An antibody Fv against a RelE/ParE family toxin

A lone tryptophan, on a strand beside two helices, marks the site we are studying. Our target is a RelE/ParE family toxin from a type II toxin-antitoxin system of Actinomycetes, and our binder is an antibody Fv. All structures and binding effects here come from computer prediction, not laboratory tests.

The target: MTYRWSQLDEARTELREAASFLEDEREGWGDRFIDAVEAAIASIVESPHTWALHRGKARTPPVHTRSVAGFRYDIKYLVHGEEVVIIAYAHERRRPEYWARRVTS

The starting Fv: VH: QVQLQESGPGLVAPSQSLSITCTVSGFSLTSYAVNWVRQPPGKGLEWLGMILRSGSTDYNSALKSRLSISKDNSKSQVFLKMNSLHTDDTARYYCARREFLALDYWGQGTTVTVSS VL: DIVLTQSPASLSASVGETVTITCRASGNILGFLAWYQQKQGKSPQLLVYYADDLADGVPSRFSGSGSGTQYSLKINSLQPDDFGSYYCQHARVPTTFGGGTKLEIK

Predicted starting complex, target first:
Amino acid sequence: MTYRWSQLDEARTELREAASFLEDEREGWGDRFIDAVEAAIASIVESPHTWALHRGKARTPPVHTRSVAGFRYDIKYLVHGEEVVIIAYAHERRRPEYWARRVTS
Amino acid sequence: QVQLQESGPGLVAPSQSLSITCTVSGFSLTSYAVNWVRQPPGKGLEWLGMILRSGSTDYNSALKSRLSISKDNSKSQVFLKMNSLHTDDTARYYCARREFLALDYWGQGTTVTVSS
Amino acid sequence: DIVLTQSPASLSASVGETVTITCRASGNILGFLAWYQQKQGKSPQLLVYYADDLADGVPSRFSGSGSGTQYSLKINSLQPDDFGSYYCQHARVPTTFGGGTKLEIK
Repeated sequence: MTYRWSQLDEARTELREAASFLEDEREGWGDRFIDAVEAAIASIVESPHTWALHRGKARTPPVHTRSVAGFRYDIKYLVHGEEVVIIAYAHERRRPEYWARRVTS
Repeated sequence: QVQLQESGPGLVAPSQSLSITCTVSGFSLTSYAVNWVRQPPGKGLEWLGMILRSGSTDYNSALKSRLSISKDNSKSQVFLKMNSLHTDDTARYYCARREFLALDYWGQGTTVTVSS
Repeated sequence: DIVLTQSPASLSASVGETVTITCRASGNILGFLAWYQQKQGKSPQLLVYYADDLADGVPSRFSGSGSGTQYSLKINSLQPDDFGSYYCQHARVPTTFGGGTKLEIK
């Protein structure tokens, strides 16, 4: 039932940058953000096909979105075989589909 | 240019209190958290706690009841106090600057021996 | 609290060899892991943060890797100055250290 998961290098960089930015905004926000990301990832890997599809260009495999509770970030991911691949930790105000070039058809 | 230096009592009797001062230079205590870490002789590193830029503190849960961390931003000093010492508290005590998710600069440490 | 298990506890290798030290976390730590070097009688020094980013001034023969619960520090082409102990750290609060790996050259 629980999937393996990985993240693209670009996503991993975004995670650190987001956490650092939030911590600079207010002490403790970086850690809270990482906790919320962990919870979101746990929900994804437990049931990866349950969460909403990203609204935009259709893709194969499809890109899903999962919100990070309490923060204005979404996790963009796809499922490849038995593995969840995290494509992005996308801030709501980023240009839509800015991560699209990370995904090859 | 970033430096941290610990100053402590050296030898302390059991059941007494330990006080160590960390004097920092090259950065402001309003801009960086400072952590305390100890190392018993021949053993590994143990995190004790930290004081945040704001003055808020977090402690190792196993030691929390005996620890107090405070600071004086204007004097560039961080203080560690540990009550009710045991011989197991014999260690080298370090202060270290925290750059989010890492301890990037460490003091040289000060050895505290708890012995009757 | 996250428990970090380092292996091996000690390691002997020759100058010029490549060694790998591992750190296993009791839960997923999302790459929030740092590596420190401590030479005999000295303070720890930061080598790697966020699993694979080298700290300023650290030679490129050091590299970190890993994700999830499994992390490694690799030292290519060992130099005499690389003797000492190496510690991993879960770099989030509450923070914890691994038990250490002692690297001896012979």

Numbering runs sequentially along each chain, not by an antibody scheme. Binder residues are marked heavy or light, and unmarked residues are the target's. The tryptophan is W5. One helix carries R12, L15, R16, A19, S20 and E23, a loop presents E27, and the next helix carries G30, D31, I34, D35, V37, E38 and I41. Each round alters the template, our best design so far, and is judged against it.

In CDR-L1, light L30 rests on W5 and E38, while light D52 in CDR-L2 forms a salt bridge with R12. Do light L30->S and light D52->P cost us anything in binding? Yes, predicted binding falls sharply, and no reliable pose emerges. Serine offers little greasy surface and proline has no charge, so either could be responsible.

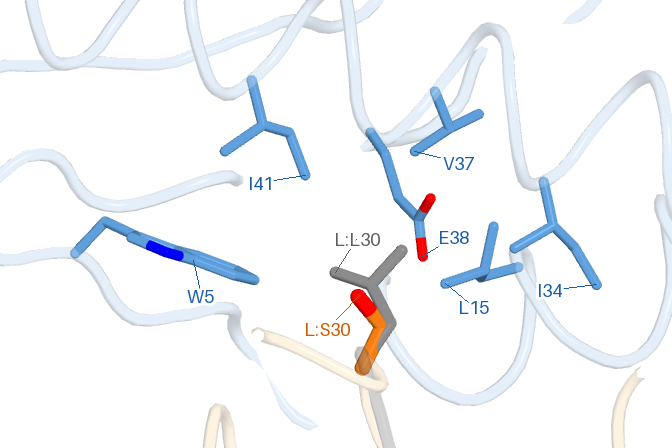
Light L30->S near target W5 and E38, overlaid on the template's pose, with the old side chain gray, the new one orange and target residues blue. Each close-up shows one of several predicted models, with close polar atoms joined by dashes; the discussion ignores those that don't recur across predictions.

Heavy L52 in CDR-H2 leans on E27, and heavy F100 in CDR-H3 covers A19, S20, E23, G30 and I34. Do heavy L52->F and heavy F100->N weaken the interaction? Yes, severely in the prediction, leaving the placement uncertain. A small amide is probably a poor replacement for a ring lying across two helices.

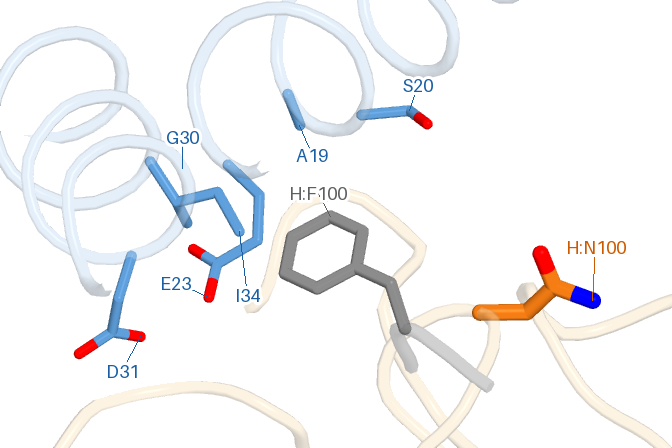
Heavy F100->N among target A19, S20, E23, G30 and I34.

Heavy S54 hydrogen-bonds to E27. Light R92 in CDR-L3 bridges to D31, D35 and E38, bonds to the D31 backbone and touches I34. How would you characterise the impact of heavy S54->N and light R92->F? The modelled bound state is greatly destabilised, with no dependable pose. Phenylalanine cannot balance three acids, which may be explanation enough.

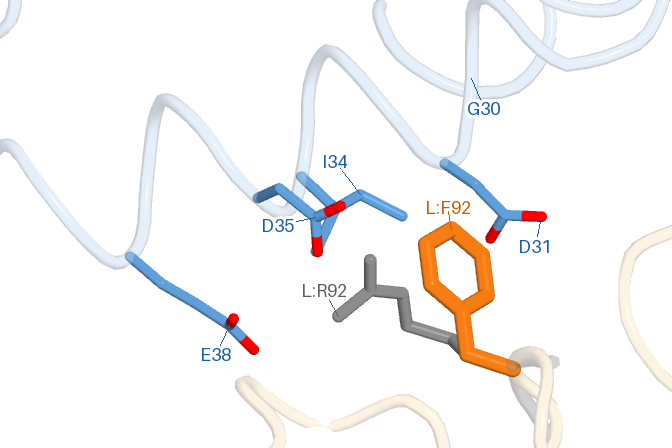
Light R92->F by target D31, D35 and E38, overlaid on the template's pose.

Light F32 sits against L15 and I34, and light D53 pairs with R16. Is there a price for light F32->D and light D53->Q? Yes, a heavy predicted loss, and the Fv finds no convincing position. Putting a charge against hydrocarbon while removing a salt bridge plausibly hurts twice.

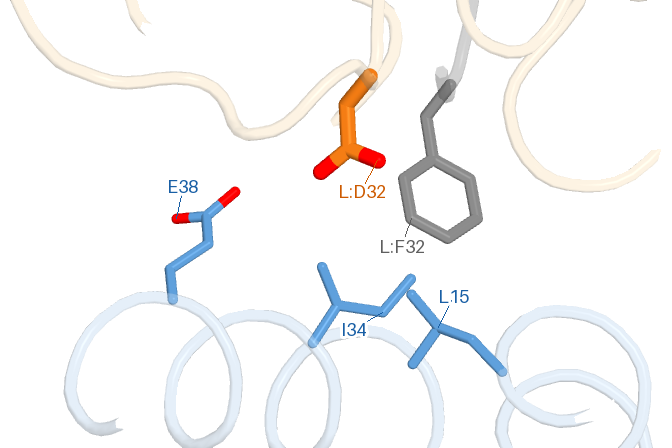
Light F32->D beside target L15, I34 and E38.

Return to heavy L52 on E27 and light R92 among its acids. Do heavy L52->S and light R92->L loosen the complex? Yes, the computed interaction is far weaker and its geometry unresolved. Suspicion again falls on the missing positive charge, though the serine may contribute.

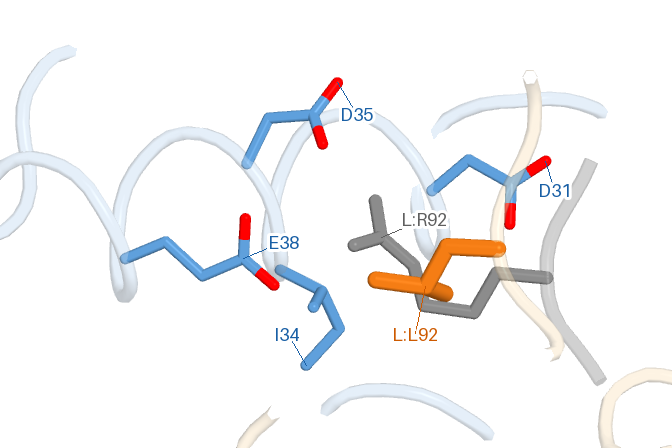
Light R92->L facing target D31, I34, D35 and E38.

Light N28 touches W5, and light F32 lies on L15 and I34. What do light N28->L and light F32->I do to the bound state? Its predicted stability is about the same, so we keep the template. The leucine adds E38, the isoleucine holds only I34, and heavy R98 picks up a salt bridge with D31. Gains and losses may cancel.

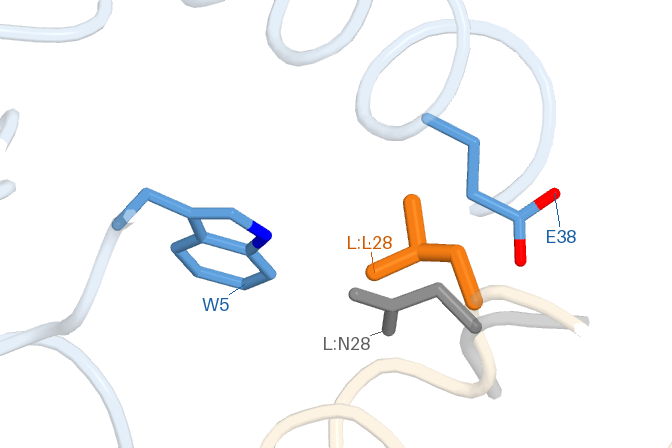
Light N28->L with target W5 and E38.

Heavy R53 bonds to the E23 backbone and holds E27 by packing, a hydrogen bond and a salt bridge. Light Y50 lies along R12 and R16, bonding to the R12 backbone. Do heavy R53->Q and light Y50->W cost us binding? Yes, a great deal by prediction, and no trustworthy pose remains. Tryptophan is bulkier and lacks the hydroxyl, and glutamine is uncharged, but we cannot separate these effects.

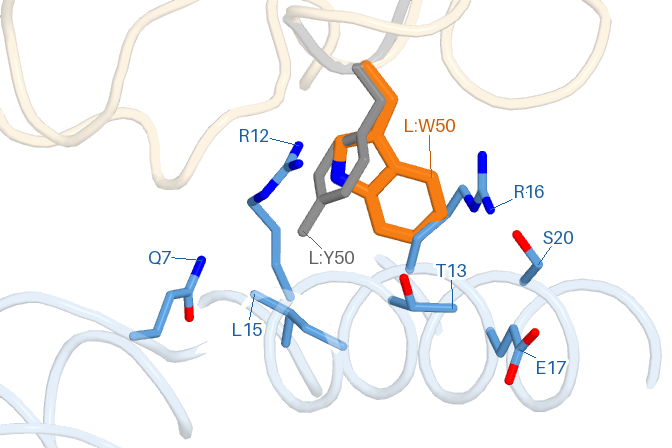
Light Y50->W near target R12 and R16, overlaid on the template's pose.

Light F32 covers L15 and I34, whereas light V93 only grazes D31. Do light F32->V and light V93->A weaken the interaction? Yes, the modelled interaction is much weaker, without a settled pose. Since isoleucine was tolerated at light 32 alongside a different substitution, valine may be just too small, or light V93 may support its loop.

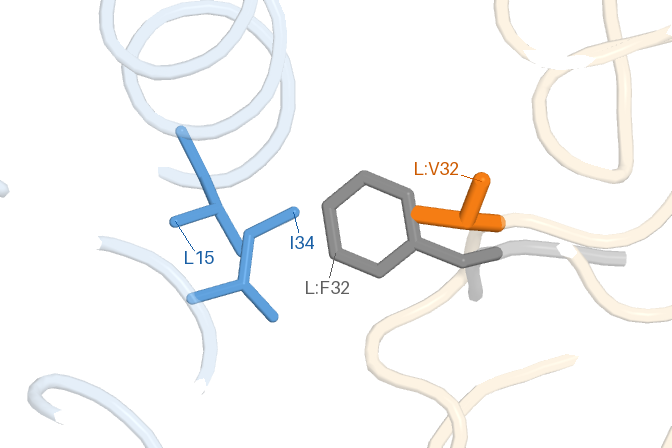
Light F32->V by target L15 and I34, overlaid on the template's pose.

Heavy L52 rests on E27, and light G31 has no lasting contact. How would you characterise the impact of heavy L52->E and light G31->D? The predicted bound state is stabilised, and this becomes our template. Light D31 lies against R12 and forms a salt bridge with it. Heavy E52 keeps E27 but sits near the like charges of both E23 and E27, and heavy R53 stops packing against E27. The new bridge is thus the likelier source of the gain.

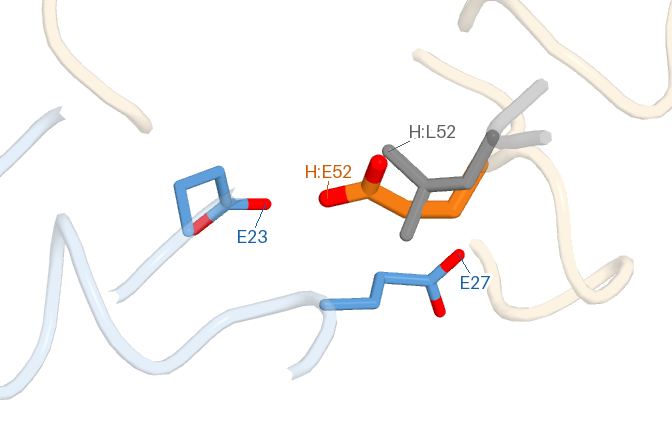
Heavy L52->E next to target E23 and E27.

Light D31 now pairs with R12, and light Y50 spans R12 and R16. Do we pay for light D31->S and light Y50->V? Yes, predicted binding drops. The serine touches R12 without a salt bridge, the valine keeps only R16, and light F32 gains R16 as heavy L101 loses it. Both substitutions loosen the hold on R12, which probably explains the decline.

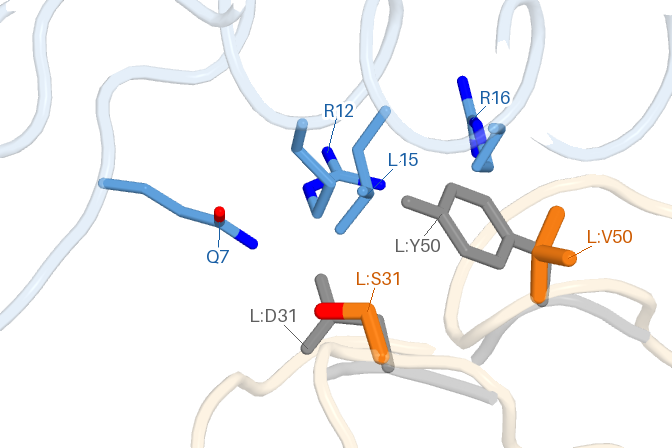
Light Y50->V and light D31->S around target R12 and R16.

Heavy F100 covers A19, S20, E23 and G30, and light R92 engages D31, D35, E38 and I34. Is the interaction weakened by heavy F100->Y and light R92->L? Yes, greatly, according to the model. The tyrosine loses S20 but bonds to the D31 backbone, and light L30 reaches V37. The new leucine retains just I34, and those small gains seem unable to replace the arginine's salt bridges.

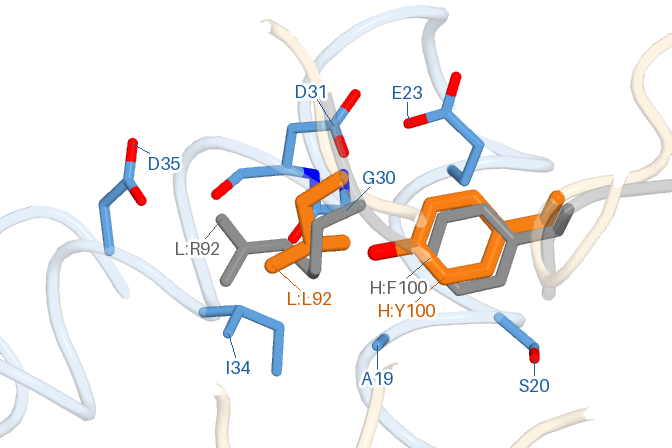
Heavy F100->Y and light R92->L with target A19, E23, G30, D31, I34 and D35.

Heavy E52 sits by E23 and E27, and light N28 touches W5. How does the bound state respond to heavy E52->Y and light N28->D? It is essentially unaltered in the prediction, and the template stays. The tyrosine rests on E27 free of repulsion, while the aspartate only brushes W5 and E38, perhaps offsetting that relief.

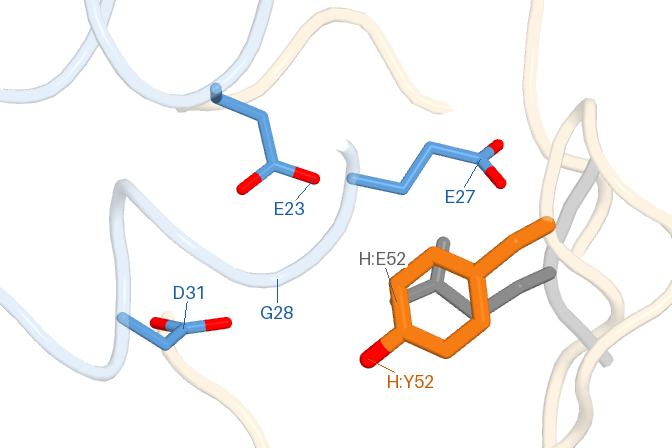
Heavy E52->Y near target E23 and E27.

Next to heavy E52 and its acidic neighbours, heavy R53 has salt bridges and hydrogen bonds to E23 and E27. Do heavy E52->K and heavy R53->K cost us anything? No, predicted binding improves, and both lysines enter the template. Each lies against E27, and heavy K53 keeps a backbone hydrogen bond to it, but neither makes a salt bridge. Removing the repulsion may help, although the contacts do not fully explain the gain.

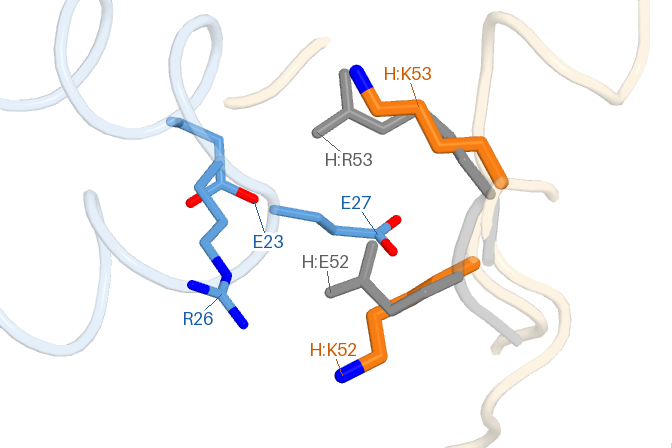
Heavy E52->K and heavy R53->K beside target E23 and E27.

Heavy F100 still lies on A19, S20, E23 and G30, and light D52 pairs with R12. Do heavy F100->V and light D52->E weaken the interaction? Yes, the computed loss is large. The valine makes no lasting contact, and heavy K53 no longer packs against E27. Light E52 keeps the R12 bridge, joined by light D53, but approaches the like-charged D9. The missing ring looks like the greater problem.

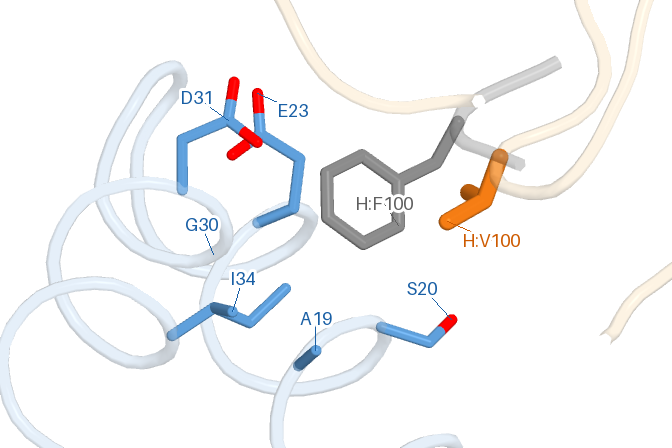
Heavy F100->V opposite target A19, S20, E23 and G30.

Light L30 contacts W5, L15 and E38, and light D31 holds R12. How would you characterise the impact of light L30->G and light D31->R? The predicted bound state is strongly destabilised. The Fv adopts a different pose, with the glycine scarcely reaching E38 and the arginine pairing with it. Lost hydrophobic cover and a positive charge facing R12 could each disfavour the old arrangement.

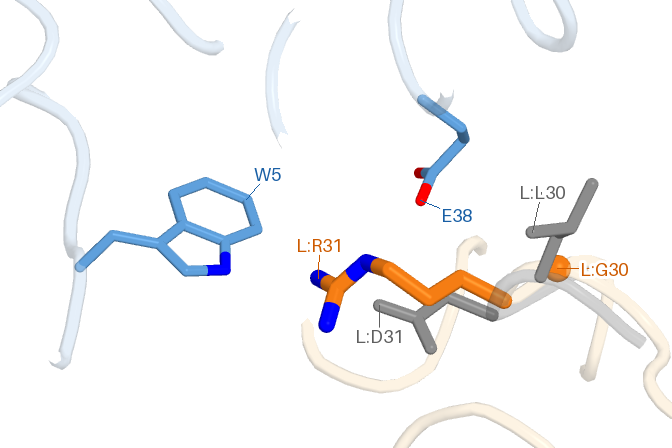
Light L30->G and light D31->R with target W5 and E38, the old binder overlaid on the new pose.

Take heavy F100, over A19, S20, E23 and G30, and light L30, on W5, L15 and E38. Do heavy F100->Y and light L30->E cost us binding? Yes, the expected loss is severe, and no credible pose appears. Tyrosine allowed a pose earlier, so an acid beside W5 and E38 is the stronger suspect, though tyrosine is not cleared.

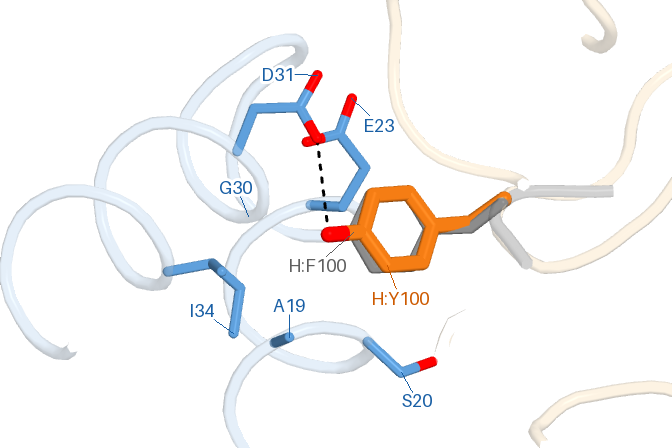
Heavy F100->Y among target A19, S20, E23, G30 and D31.

Light N28 touches only W5, and light D53 pairs with R16. Do light N28->M and light D53->E loosen the interaction? No, it is predicted to tighten, and both join the template. The methionine spans W5, E38 and I41, the glutamate preserves the R16 bridge, and light L30 gains V37. Wider hydrophobic coverage is the probable reason, though neither substitution is tested alone.

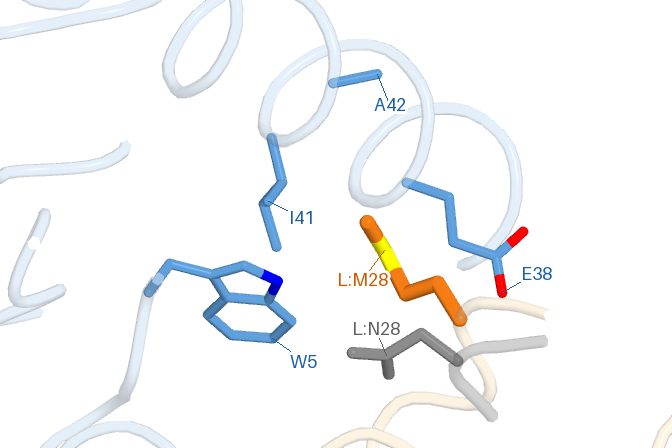
Light N28->M against target W5, E38 and I41.

Heavy K52 rests on E27, and light L30 contacts W5, L15, V37 and E38. What do heavy K52->H and light L30->K do to the bound state? They greatly destabilise it in the model. The pose shifts, light K30 moves to D31 and bridges to D35, and heavy H52 has no stable partner. Heavy K53 and heavy S54 lose their backbone bonds to E27. The lysine probably abandons the hydrophobic patch for the acids, pulling the Fv with it.

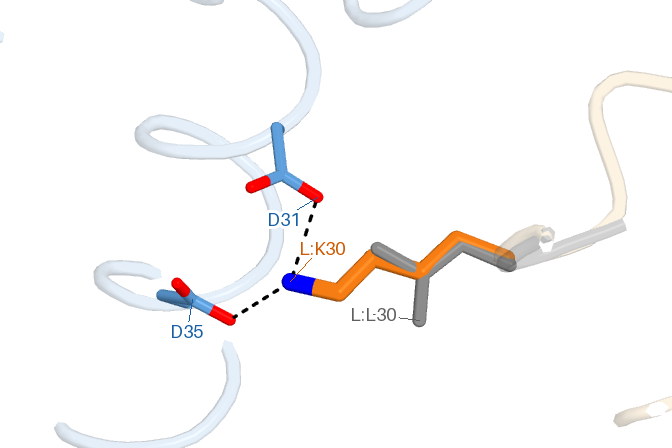
Light L30->K with target D31 and D35, the old binder overlaid on the new pose.

The best design overall carries heavy L52->K and R53->K with light N28->M, G31->D and D53->E. It is predicted to bind far better than the start, with a confidently modelled interface.

Its sequence: VH: QVQLQESGPGLVAPSQSLSITCTVSGFSLTSYAVNWVRQPPGKGLEWLGMIKKSGSTDYNSALKSRLSISKDNSKSQVFLKMNSLHTDDTARYYCARREFLALDYWGQGTTVTVSS VL: DIVLTQSPASLSASVGETVTITCRASGMILDFLAWYQQKQGKSPQLLVYYADELADGVPSRFSGSGSGTQYSLKINSLQPDDFGSYYCQHARVPTTFGGGTKLEIK

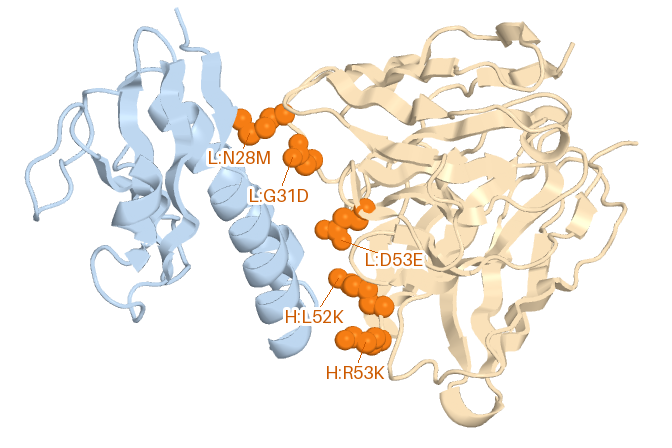
The final complex, with the target pale blue, the binder pale orange and side chains that differ from the start as orange spheres.

So what does this target want? Since substitutions come in pairs, each preference is an inference. The predictions favour hydrophobic cover over W5, L15, I34, V37 and I41, from methionine at light 28, leucine at light 30 and a sizeable nonpolar residue at light 32, with phenylalanine at heavy 100 across A19 and G30. They favour acids at light 31, 52 and 53, around light Y50, to meet R12 and R16. Against D31, D35 and E38 they favour arginine at light 92, with heavy R98 also pairing with D31. At E27 the best design uses two lysines and heavy S54, although heavy 52 accepts varied chemistry. What they disfavour is shrinking or charging light L30, replacing heavy F100, neutralising light R92 and loosening the hold on R12.